Mutating a minibinder against a fungal epoxide hydrolase domain protein

The starting design is a helical minibinder of 79 residues, set against an epoxide hydrolase N-terminal domain-containing protein from leotiomyceta. None of these binders has been made or assayed, so every structure and binding effect is a computed prediction.

Target sequence, possibly one domain of the protein: MAENKQPVGLLFDIGGVCVVSPFQAILDYELAQNIPPGWVNFSISRTSPHGSWHKLERGEIKMDADFFANFNKDLRRPDLWEQFSARLRQNKAHGTAAATFPPMPEVDAEWLFWEMMRISRTPDPYMFPALKKLRESGKFVVGALSNTVIYPEGHAYNEDAIGLRSQFDFFISSAHTGLRKPDPKIYEAALKEMDALAKKKGIRGAGASDVVFFDDIGENLKAAKKAGMRTVKVTLGKTQDAVRELEKITGIDLLEAQDKARL

Starting binder: MTIKEFYLELTKNGEFDAELFVELVKQLKIKADSEDFKQVLDFARNWYEPSIDDDEKFDEALKEAVENEDYDEFLDEID

Modelled complex:
């Protein structure tokens, strides 16, 4: 591996890294509604890149009644249900010859969307305090790189109630730039900000190899590696492990003593 | 890794992946005779369309893989 040179910049995803993952809301909803787990994620994924979710995250459409109607339609595609349900074990009755597909679930897309947004406003108990310590150290440029959305004008969620954005030297939003991870151009934008701010802080200029990127999505990590960054995968529900890796990388004590003794 | 974390990681990309399933089962560090393992078996039978068409054969193949820490035969059987 490359030398143990201390990085100049630390770049973080938000959902599932710094705050509770919106995927949690999806899984909870599926389990509560007896929807086979993974259906909502499969539906969203298979409408990429032109689905309502993806357009919203690129800021191409407004979050309005038309968005919710089209998102609801995206989650109710019979062709995708046929593909997804073919993977499910369909008939457990002792060698019954005929296989049938279960009926397509009726997802309440708007309710689920708002639940995803609500739950992802909860700070992560390990990473969020670590961000504060990193910022106070003054040793790094700390940036955010988030696939996110723009809320309707005047909506309370436009406010930074938990102080998330203030934890970062810069915050790059997919909806404001028109670029989403894993598009190479959003990583180029983040690296440009890293270099500029590192110089302003009196740290050395930052090339891609001077930046460590933290994300929970494999395709986003792969694209960051291709852009030349070092990466750390954050496993959902295991952000404490990601903070331990961050301690190794930075040499800063980022976990509380009781959290270290938990092992 | 908890069972819920297992479900989150396995399903978040919306794609079925037998090698990811095996990787996550390894991270669970479960005992083959545990209640957690029974939940993993039930999920696996309902999540994937395995080539094994007998629940008992599927359950035994996964149990054997977990006990032996050797998943190559299991992966071949669910292909």
């Amino acid at each position: 591996m490359a030398e143990n040179k201390q990085p100049v910049g630390l770049l973080f995803d938000i959902g599932g890294v710094c705050v509770v993952s919106p995927f949690q809301a999806i899984l909870d909803y599926e389990l509560a509604q007896n929807i086979p787990p993974g259906w909502v994620n499969f539906s969203i994924s298979r409408t990429s890149p032109h689905g309502s979710w993806h357009k919203l995250e690129r800021g191409e459409i407004k979050m309005d009644a038309d968005f919710f109607a089209n998102f609801n339609k995206d989650l109710r595609r019979p062709d995708l249900w046929e593909q997804f349900s073919a993977r499910l074990r369909q008939n457990k009755a002792h060698g019954t010859a005929a296989a049938t597909f279960p009926p397509m679930p009726e997802v309440d897309a708007e309710w689920l969307f708002w639940e995803m947004m609500r739950i992802s406003r909860t700070p992560d108990p390990y990473m969020f305090p670590a961000l504060k310590k990193l910022r106070e150290s003054g040793k790094f440029v700390v940036g955010a790189l988030s696939n996110t959305v723009i809320y309707p004008e005047g909506h309370a969620y436009n406010e930074d109630a938990i102080g998330l954005r203030s934890q970062f030297d810069f915050f790059i939003s997919s909806a404001h730039t028109g670029l989403r991870k894993p598009d190479p151009k959003i990583y180029e934008a983040a690296l440009k900000e890293m270099d500029a701010l590192a110089k302003k802080k009196g740290i050395r200029g930052a090339g891609a190899s001077d930046v460590v990127f933290f994300d929970d999505i494999g395709e986003n990590l792969k694209a960051a590696k291709k852009a030349g960054m070092r990466t750390v995968k954050v496993t959902l529900g295991k952000t404490q492990d990601a903070v331990r890796e961050l301690e190794k990388i930075t040499g800063i004590d980022l976990l509380e003593a009781q959290d270290k003794a938990r092992l | 890794m908890t069972i819920k974390e297992f479900y989150l990681e396995l399903t978040k990309n919306g794609e079925f992946d037998a090698e990811l399933f095996v990787e996550l089962v390894k991270q669970l560090k479960i005992k083959a005779d545990s209640e957690d393992f029974k939940q993993v078996l039930d999920f696996a039978r309902n999540w994937y369309e395995p080539s094994i068409d007998d629940d008992e054969k599927f359950d035994e193949a996964l149990k054997e893989a977990v006990e032996n820490e050797d998943y190559d035969e299991f992966l071949d059987e669910i292909d």

On the binder's first helix, Leu8 rests against target Phe23, Gln24 and Leu27, while binder Lys4, Glu9 and Lys12 form salt bridges with target Asp28, Lys233 and Asp216, respectively. On its third helix, Phe43 meets target Pro37, and Trp47 lies against target Pro37, Gly38 and Phe84. All mutations are in the binder, and the starting design is the initial running best.

Candidate 1 changes glutamate 9 to leucine and tyrosine 48 to glutamine. Besides its salt bridge, Glu9 contacts target Thr235 and Leu236 and hydrogen-bonds to the latter's backbone. Tyr48 only grazes target Arg87 and Arg89. The candidate ranks worse and cannot be placed reliably on the target. Leucine's inability to make glutamate's polar contacts is a plausible cause, though either mutation could be responsible.

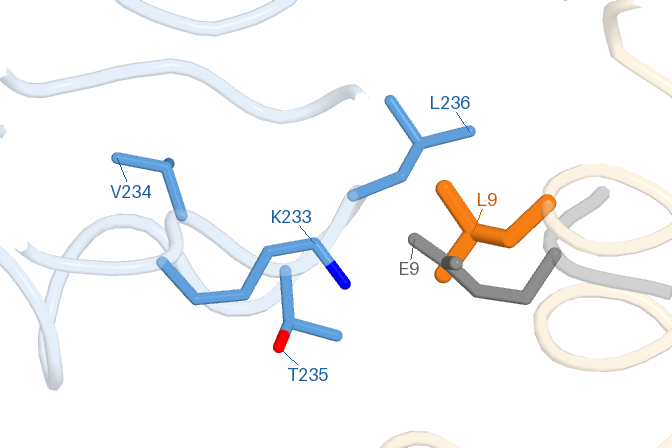
Glutamate 9 to leucine, with the old side chain gray, the new one orange and target Lys233 through Leu236 blue. Each close-up shows one of several predicted models, with close polar atoms joined by dashes; the text follows the consensus of the predictions, so the two can differ.

Candidate 2 changes glutamate 15 to aspartate, in a loop where the glutamate brushes target Ser45. Predicted affinity is about the same, and the mutation is not kept. Asp15 forms a salt bridge with target Arg46, but an exposed ion pair may only just repay the cost of shedding water.

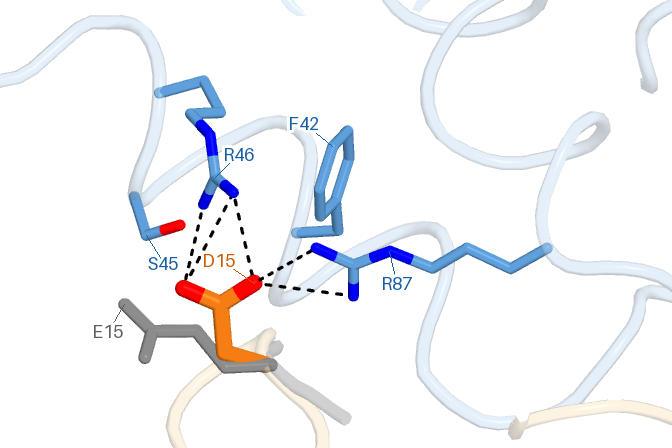
Glutamate 15 to aspartate, near target Phe42, Ser45, Arg46 and Arg87.

Candidate 3 changes asparagine 46 to phenylalanine on the third helix, where the asparagine scarcely reaches target Leu88 and Arg89. The modelled interaction gets stronger, making this the running best. Phe46 lies against target Pro36 and Leu88, and its ring probably covers these nonpolar residues better than a small amide can.

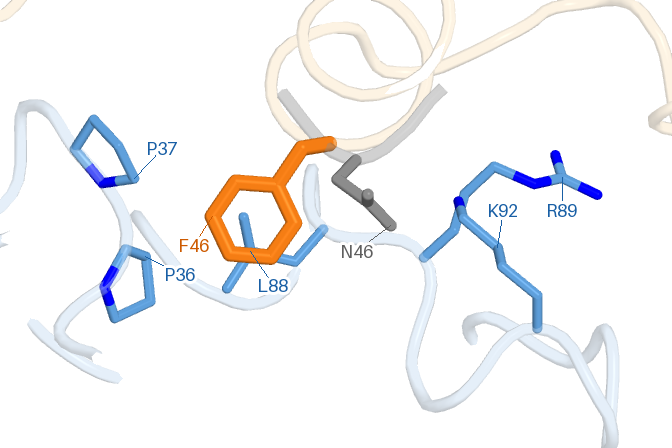
Asparagine 46 to phenylalanine, with target Pro36, Pro37, Leu88 and Arg89.

Candidate 4 changes glycine 14 to aspartate, at a loop position in faint contact with target Asn41, Phe42 and Ser45. Predicted affinity is far lower, and no dependable binding arrangement emerges. There may be no room for a side chain, or the loop may need backbone angles that favor glycine.

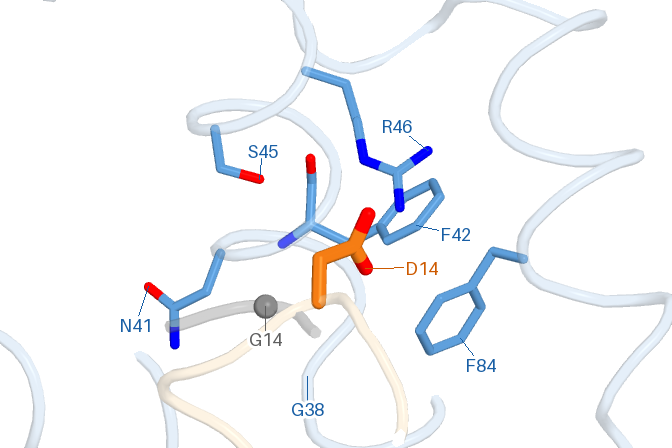
Glycine 14 to aspartate, overlaid on the earlier design's pose beside target Asn41, Phe42, Ser45 and Arg46.

Candidate 5 combines leucine 8 to isoleucine, glutamine 27 to glutamate and proline 50 to alanine. Leu8 contacts target Phe23, Gln24 and Leu27, Gln27 on the second helix has no stable partner, and Pro50 on the third leans on target Arg89. The combination ranks better, and all three mutations carry forward. Ile8 keeps leucine's contacts and adds target Leu236, Glu27 pairs with target Lys238, and Ala50 makes no consistent contact. Elsewhere, binder Glu5 reaches target Leu236 as binder Lys12 leaves it, and binder Gly14 gains a backbone hydrogen bond to target Arg46. Broader nonpolar packing and the new charge pair may both help, but their shares cannot be separated.

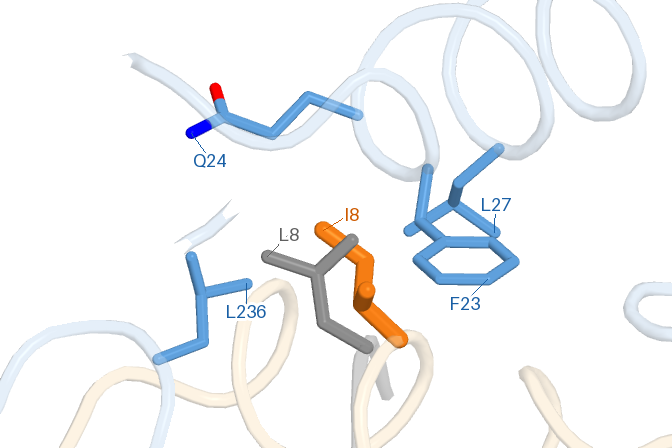
Leucine 8 to isoleucine, among target Phe23, Gln24, Leu27 and Leu236.

Candidate 6 combines glutamate 9 to tyrosine, phenylalanine 46 to isoleucine and aspartate 55 to leucine. Glu9 sits against target Thr235 and Leu236, hydrogen-bonding to the Leu236 backbone. Phe46 now contacts target Phe84 and Leu88, and loop residue Asp55 skims target Lys92. The set is predicted to weaken binding greatly and yields no trustworthy pose. Losing the hydrogen bond or the ring at position 46 could matter, but neither change is isolated.

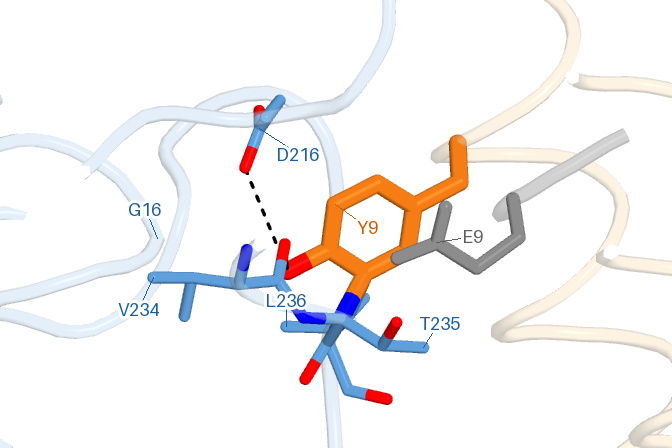
Glutamate 9 to tyrosine, with target Asp216, Val234, Thr235 and Leu236.

Candidate 7 changes leucine 41 to phenylalanine on the third helix and glutamate 69 to glycine in a loop. Neither original residue steadily touches the target. Predicted affinity is higher, and both mutations join the running best. The new residues also lack steady contacts, but binder Glu9 regains its salt bridge with target Lys233, and binder Trp47 reaches target Phe42. Meanwhile, binder Lys12 approaches the like charge of target Lys233, and binder Phe16 leaves target Arg87. A small adjustment of the fold is possible, though the contacts offer no direct explanation.

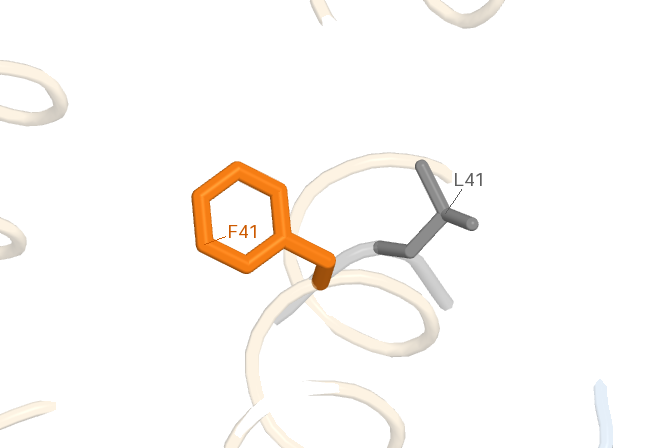
Leucine 41 to phenylalanine, with the old binder overlaid on the new pose and no target residue close enough to draw.

Candidate 8 combines glutamate 5 to phenylalanine, lysine 12 to tyrosine and serine 51 to aspartate. Glu5 touches target Leu236. Lys12 lies against target Phe23, Asp216 and Ile217, holding Asp216 by a salt bridge and a hydrogen bond to its backbone. Ser51 lightly contacts target Phe42, Arg46 and Gln83. The modelled interaction gets much weaker, and the binder shifts. Phe5 meets target Gln24, Leu236 and Gly237, Tyr12 retains only target Phe23 and Ile217, and Asp51 has no stable partner. Losing the hold on target Asp216 is a likely contributor, although the other mutations may share the blame.

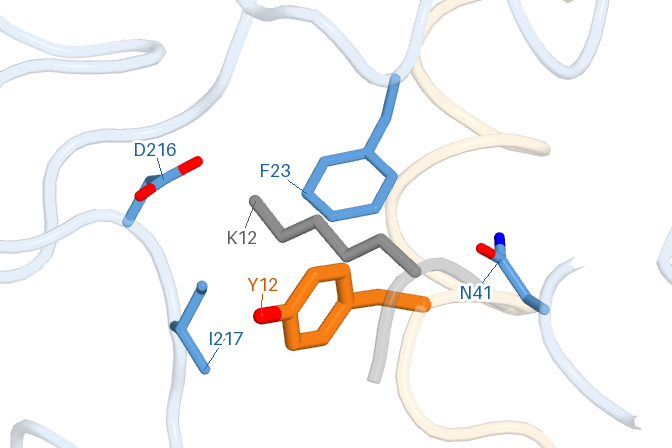
Lysine 12 to tyrosine, beside target Phe23, Asn41, Asp216 and Ile217.

Candidate 9 changes phenylalanine 43 to tyrosine, where the ring rests on target Pro37. It ranks far worse. Tyr43 has no persistent target contact, and binder Glu9 loses its salt bridge with target Lys233. Since the only addition is a hydroxyl, this site probably lacks the space or the polar partner to accommodate it.

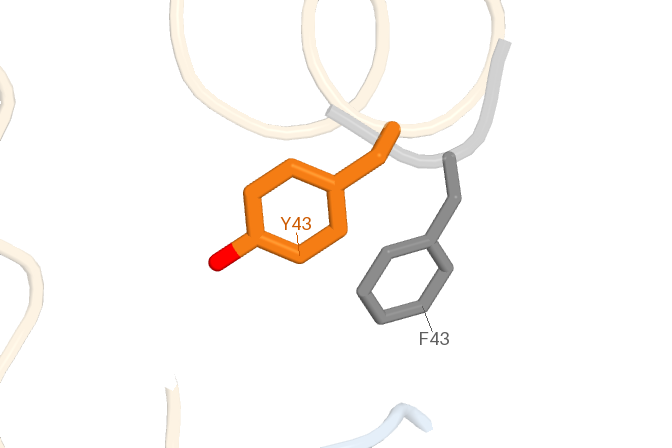
Phenylalanine 43 to tyrosine, with the old binder overlaid on the new pose and no target residue within drawing range.

Candidate 10 changes asparagine 13 to aspartate, in the loop after the first helix, where the amide hydrogen-bonds to target Glu219. The mutation is predicted to strengthen binding and carries forward. Asp13 settles against target Ile217 instead. Farther away, binder Glu49 gains a backbone hydrogen bond to target Arg87, and binder Asp55 hydrogen-bonds to target Gln90. The new negative charge may steer the loop away from target Glu219 and subtly reseat the binder.

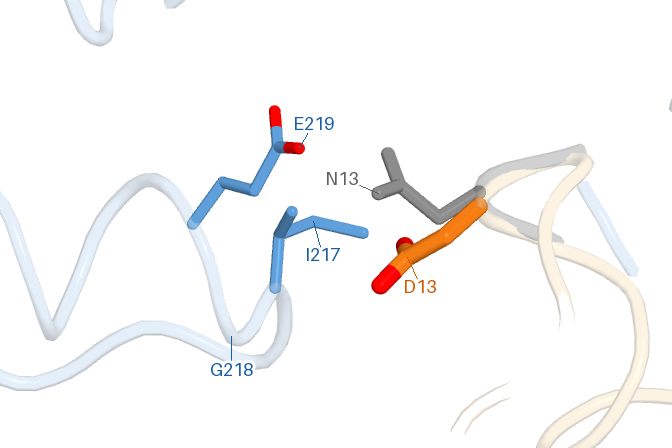
Asparagine 13 to aspartate, next to target Ile217, Gly218 and Glu219.

Candidate 11 pairs glutamate 15 to aspartate with alanine 61 to valine. Glu15 grazes target Ser45, while Ala61 on the fourth helix has no regular target contact. Predicted affinity is much lower. Asp15 again pairs with target Arg46 and Val61 stays off the interface, but binder Asp53 loses a salt bridge to target Arg87, and binder Asp55 its bond to target Gln90. Branched valine may disturb the helix, though it is not tested alone.

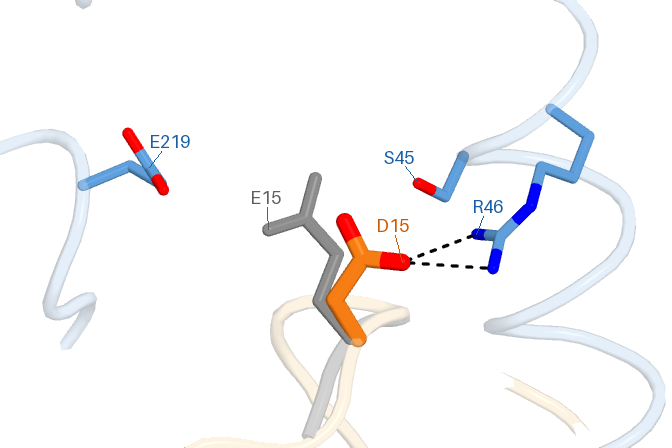
Glutamate 15 to aspartate, with target Ser45, Arg46 and Glu219.

Candidate 12 changes lysine 29 to glycine, at a loop position with no lasting target contact. The modelled interaction gets far weaker. Gly29 also lacks a partner, and the bond from binder Asp55 to target Gln90 disappears. That hardly explains so large a drop, which may reflect a looser binder loop.

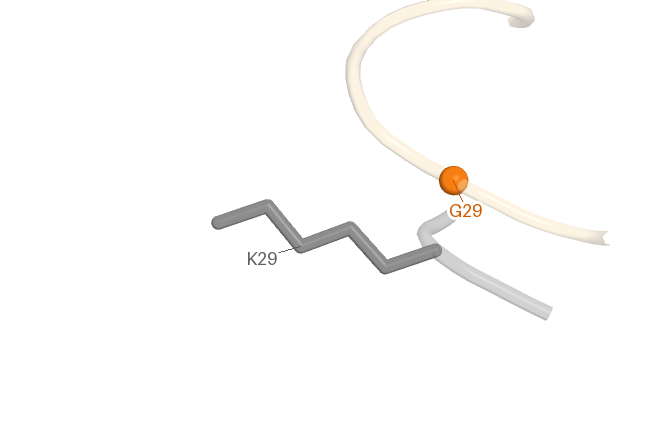
Lysine 29 to glycine, with no target residue near enough to show.

Candidate 13 pairs glutamate 15 to aspartate with isoleucine 30 to leucine. Glu15 brushes target Ser45, and loop residue Ile30 does not steadily engage the target. The ranking is essentially unchanged, so the running best stands. Leu30 finds no partner and Asp15 pairs with target Arg46, while binder Asp53 and Asp55 lose their respective links to target Arg87 and Gln90. Gains and losses may roughly cancel.

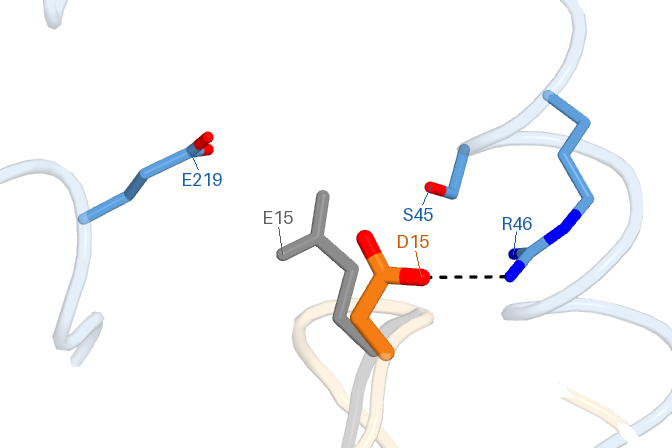
Glutamate 15 to aspartate, beside target Ser45, Arg46 and Glu219.

Candidate 14 changes glutamate 15 to aspartate alone, again replacing a marginal contact with target Ser45. It ranks worse. The salt bridge to target Arg46 forms, while binder Asp55 loses its bond to target Gln90. This bridge appears in every candidate carrying Asp15, yet none ranks better, suggesting that it brings little net benefit.

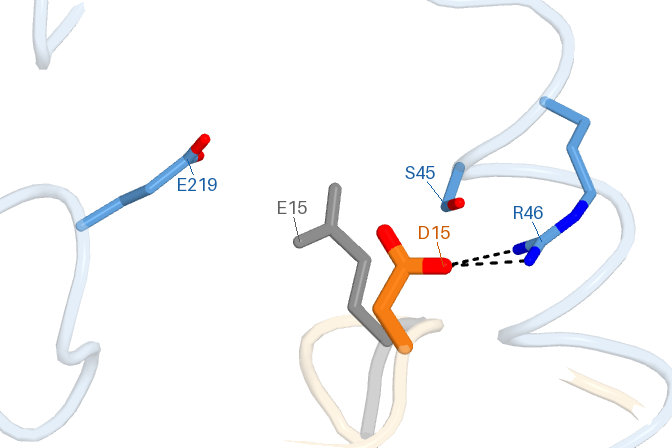
Glutamate 15 to aspartate, shown against target Ser45, Arg46 and Glu219.

Candidate 15 changes glutamate 9 to arginine. Glu9 pairs with target Lys233, contacts target Thr235 and Leu236, and hydrogen-bonds to the latter's backbone. The charge reversal is predicted to weaken binding sharply, leaving no reliable pose. Together with the leucine and tyrosine candidates, which carry other mutations too, this suggests that the site depends on a carboxylate.

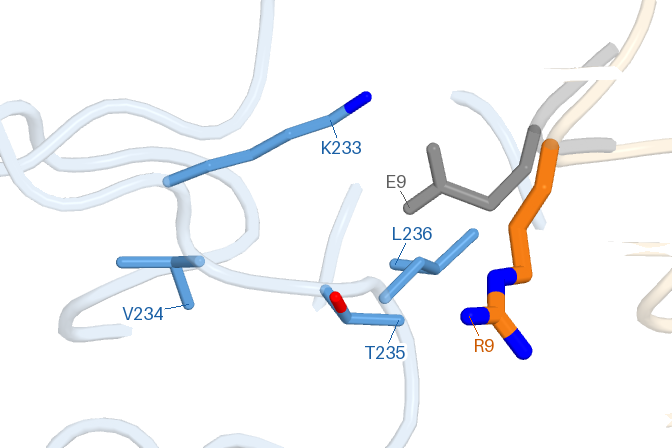
Glutamate 9 to arginine, near target Lys233, Val234, Thr235 and Leu236.

Candidate 16 changes isoleucine 30 to leucine alone, at a position without steady target contact. Predicted affinity stays level, and the running best is unchanged. Leu30 likewise remains off the interface, and the loop apparently tolerates either isomer.

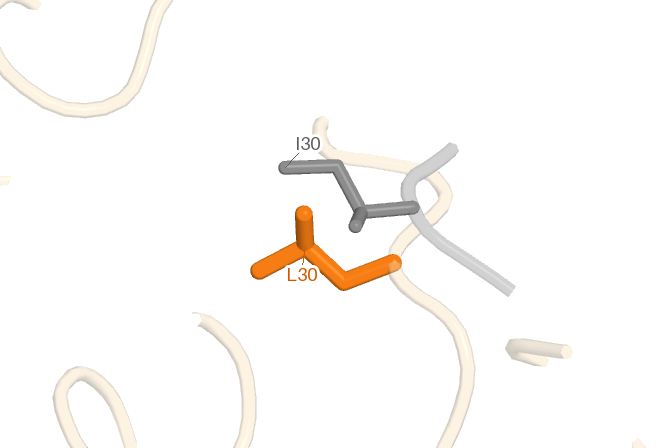
Isoleucine 30 to leucine, with no target residue close enough to appear.

The overall best is candidate 10, which ranks far better than the start and has a confidently predicted interface. Its new residues are Ile8, Asp13, Glu27, Phe41, Phe46, Ala50 and Gly69.

Final binder: MTIKEFYIELTKDGEFDAELFVELVKELKIKADSEDFKQVFDFARFWYEASIDDDEKFDEALKEAVENGDYDEFLDEID

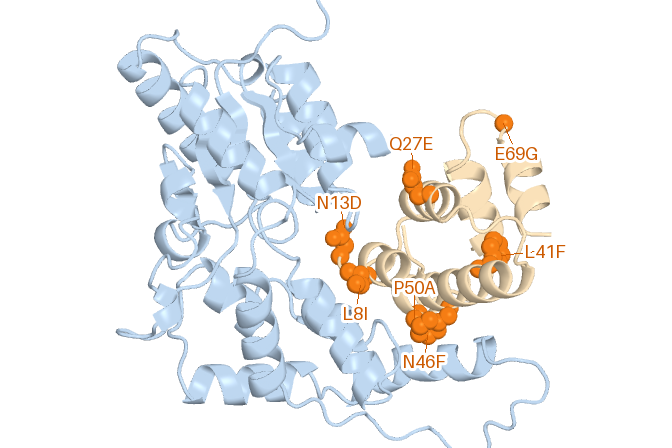
The final complex, with the target pale blue, the binder pale orange and side chains that differ from the start as orange spheres.

The predictions favor a first helix with an aliphatic residue at position 8 against target Phe23, Leu27 and Leu236, surrounded by matched charges: binder Lys4 for target Asp28, Glu9 for target Lys233 and Lys12 for target Asp216. Of these charges, Glu9 has the most direct support. Binder Glu27 adds a pairing with target Lys238, though its individual value is untested. On the third helix, the favored design presents Phe43, Phe46 and Trp47 to the nonpolar surface around target Pro37, Phe42, Phe84 and Leu88. In the loop after the first helix, the predictions prefer Asp13 and Gly14. They argue against reversing the charge at binder position 9, placing aspartate at 14, adding a hydroxyl at 43 or introducing glycine at 29, and they give no reward for shortening Glu15 to gain a salt bridge.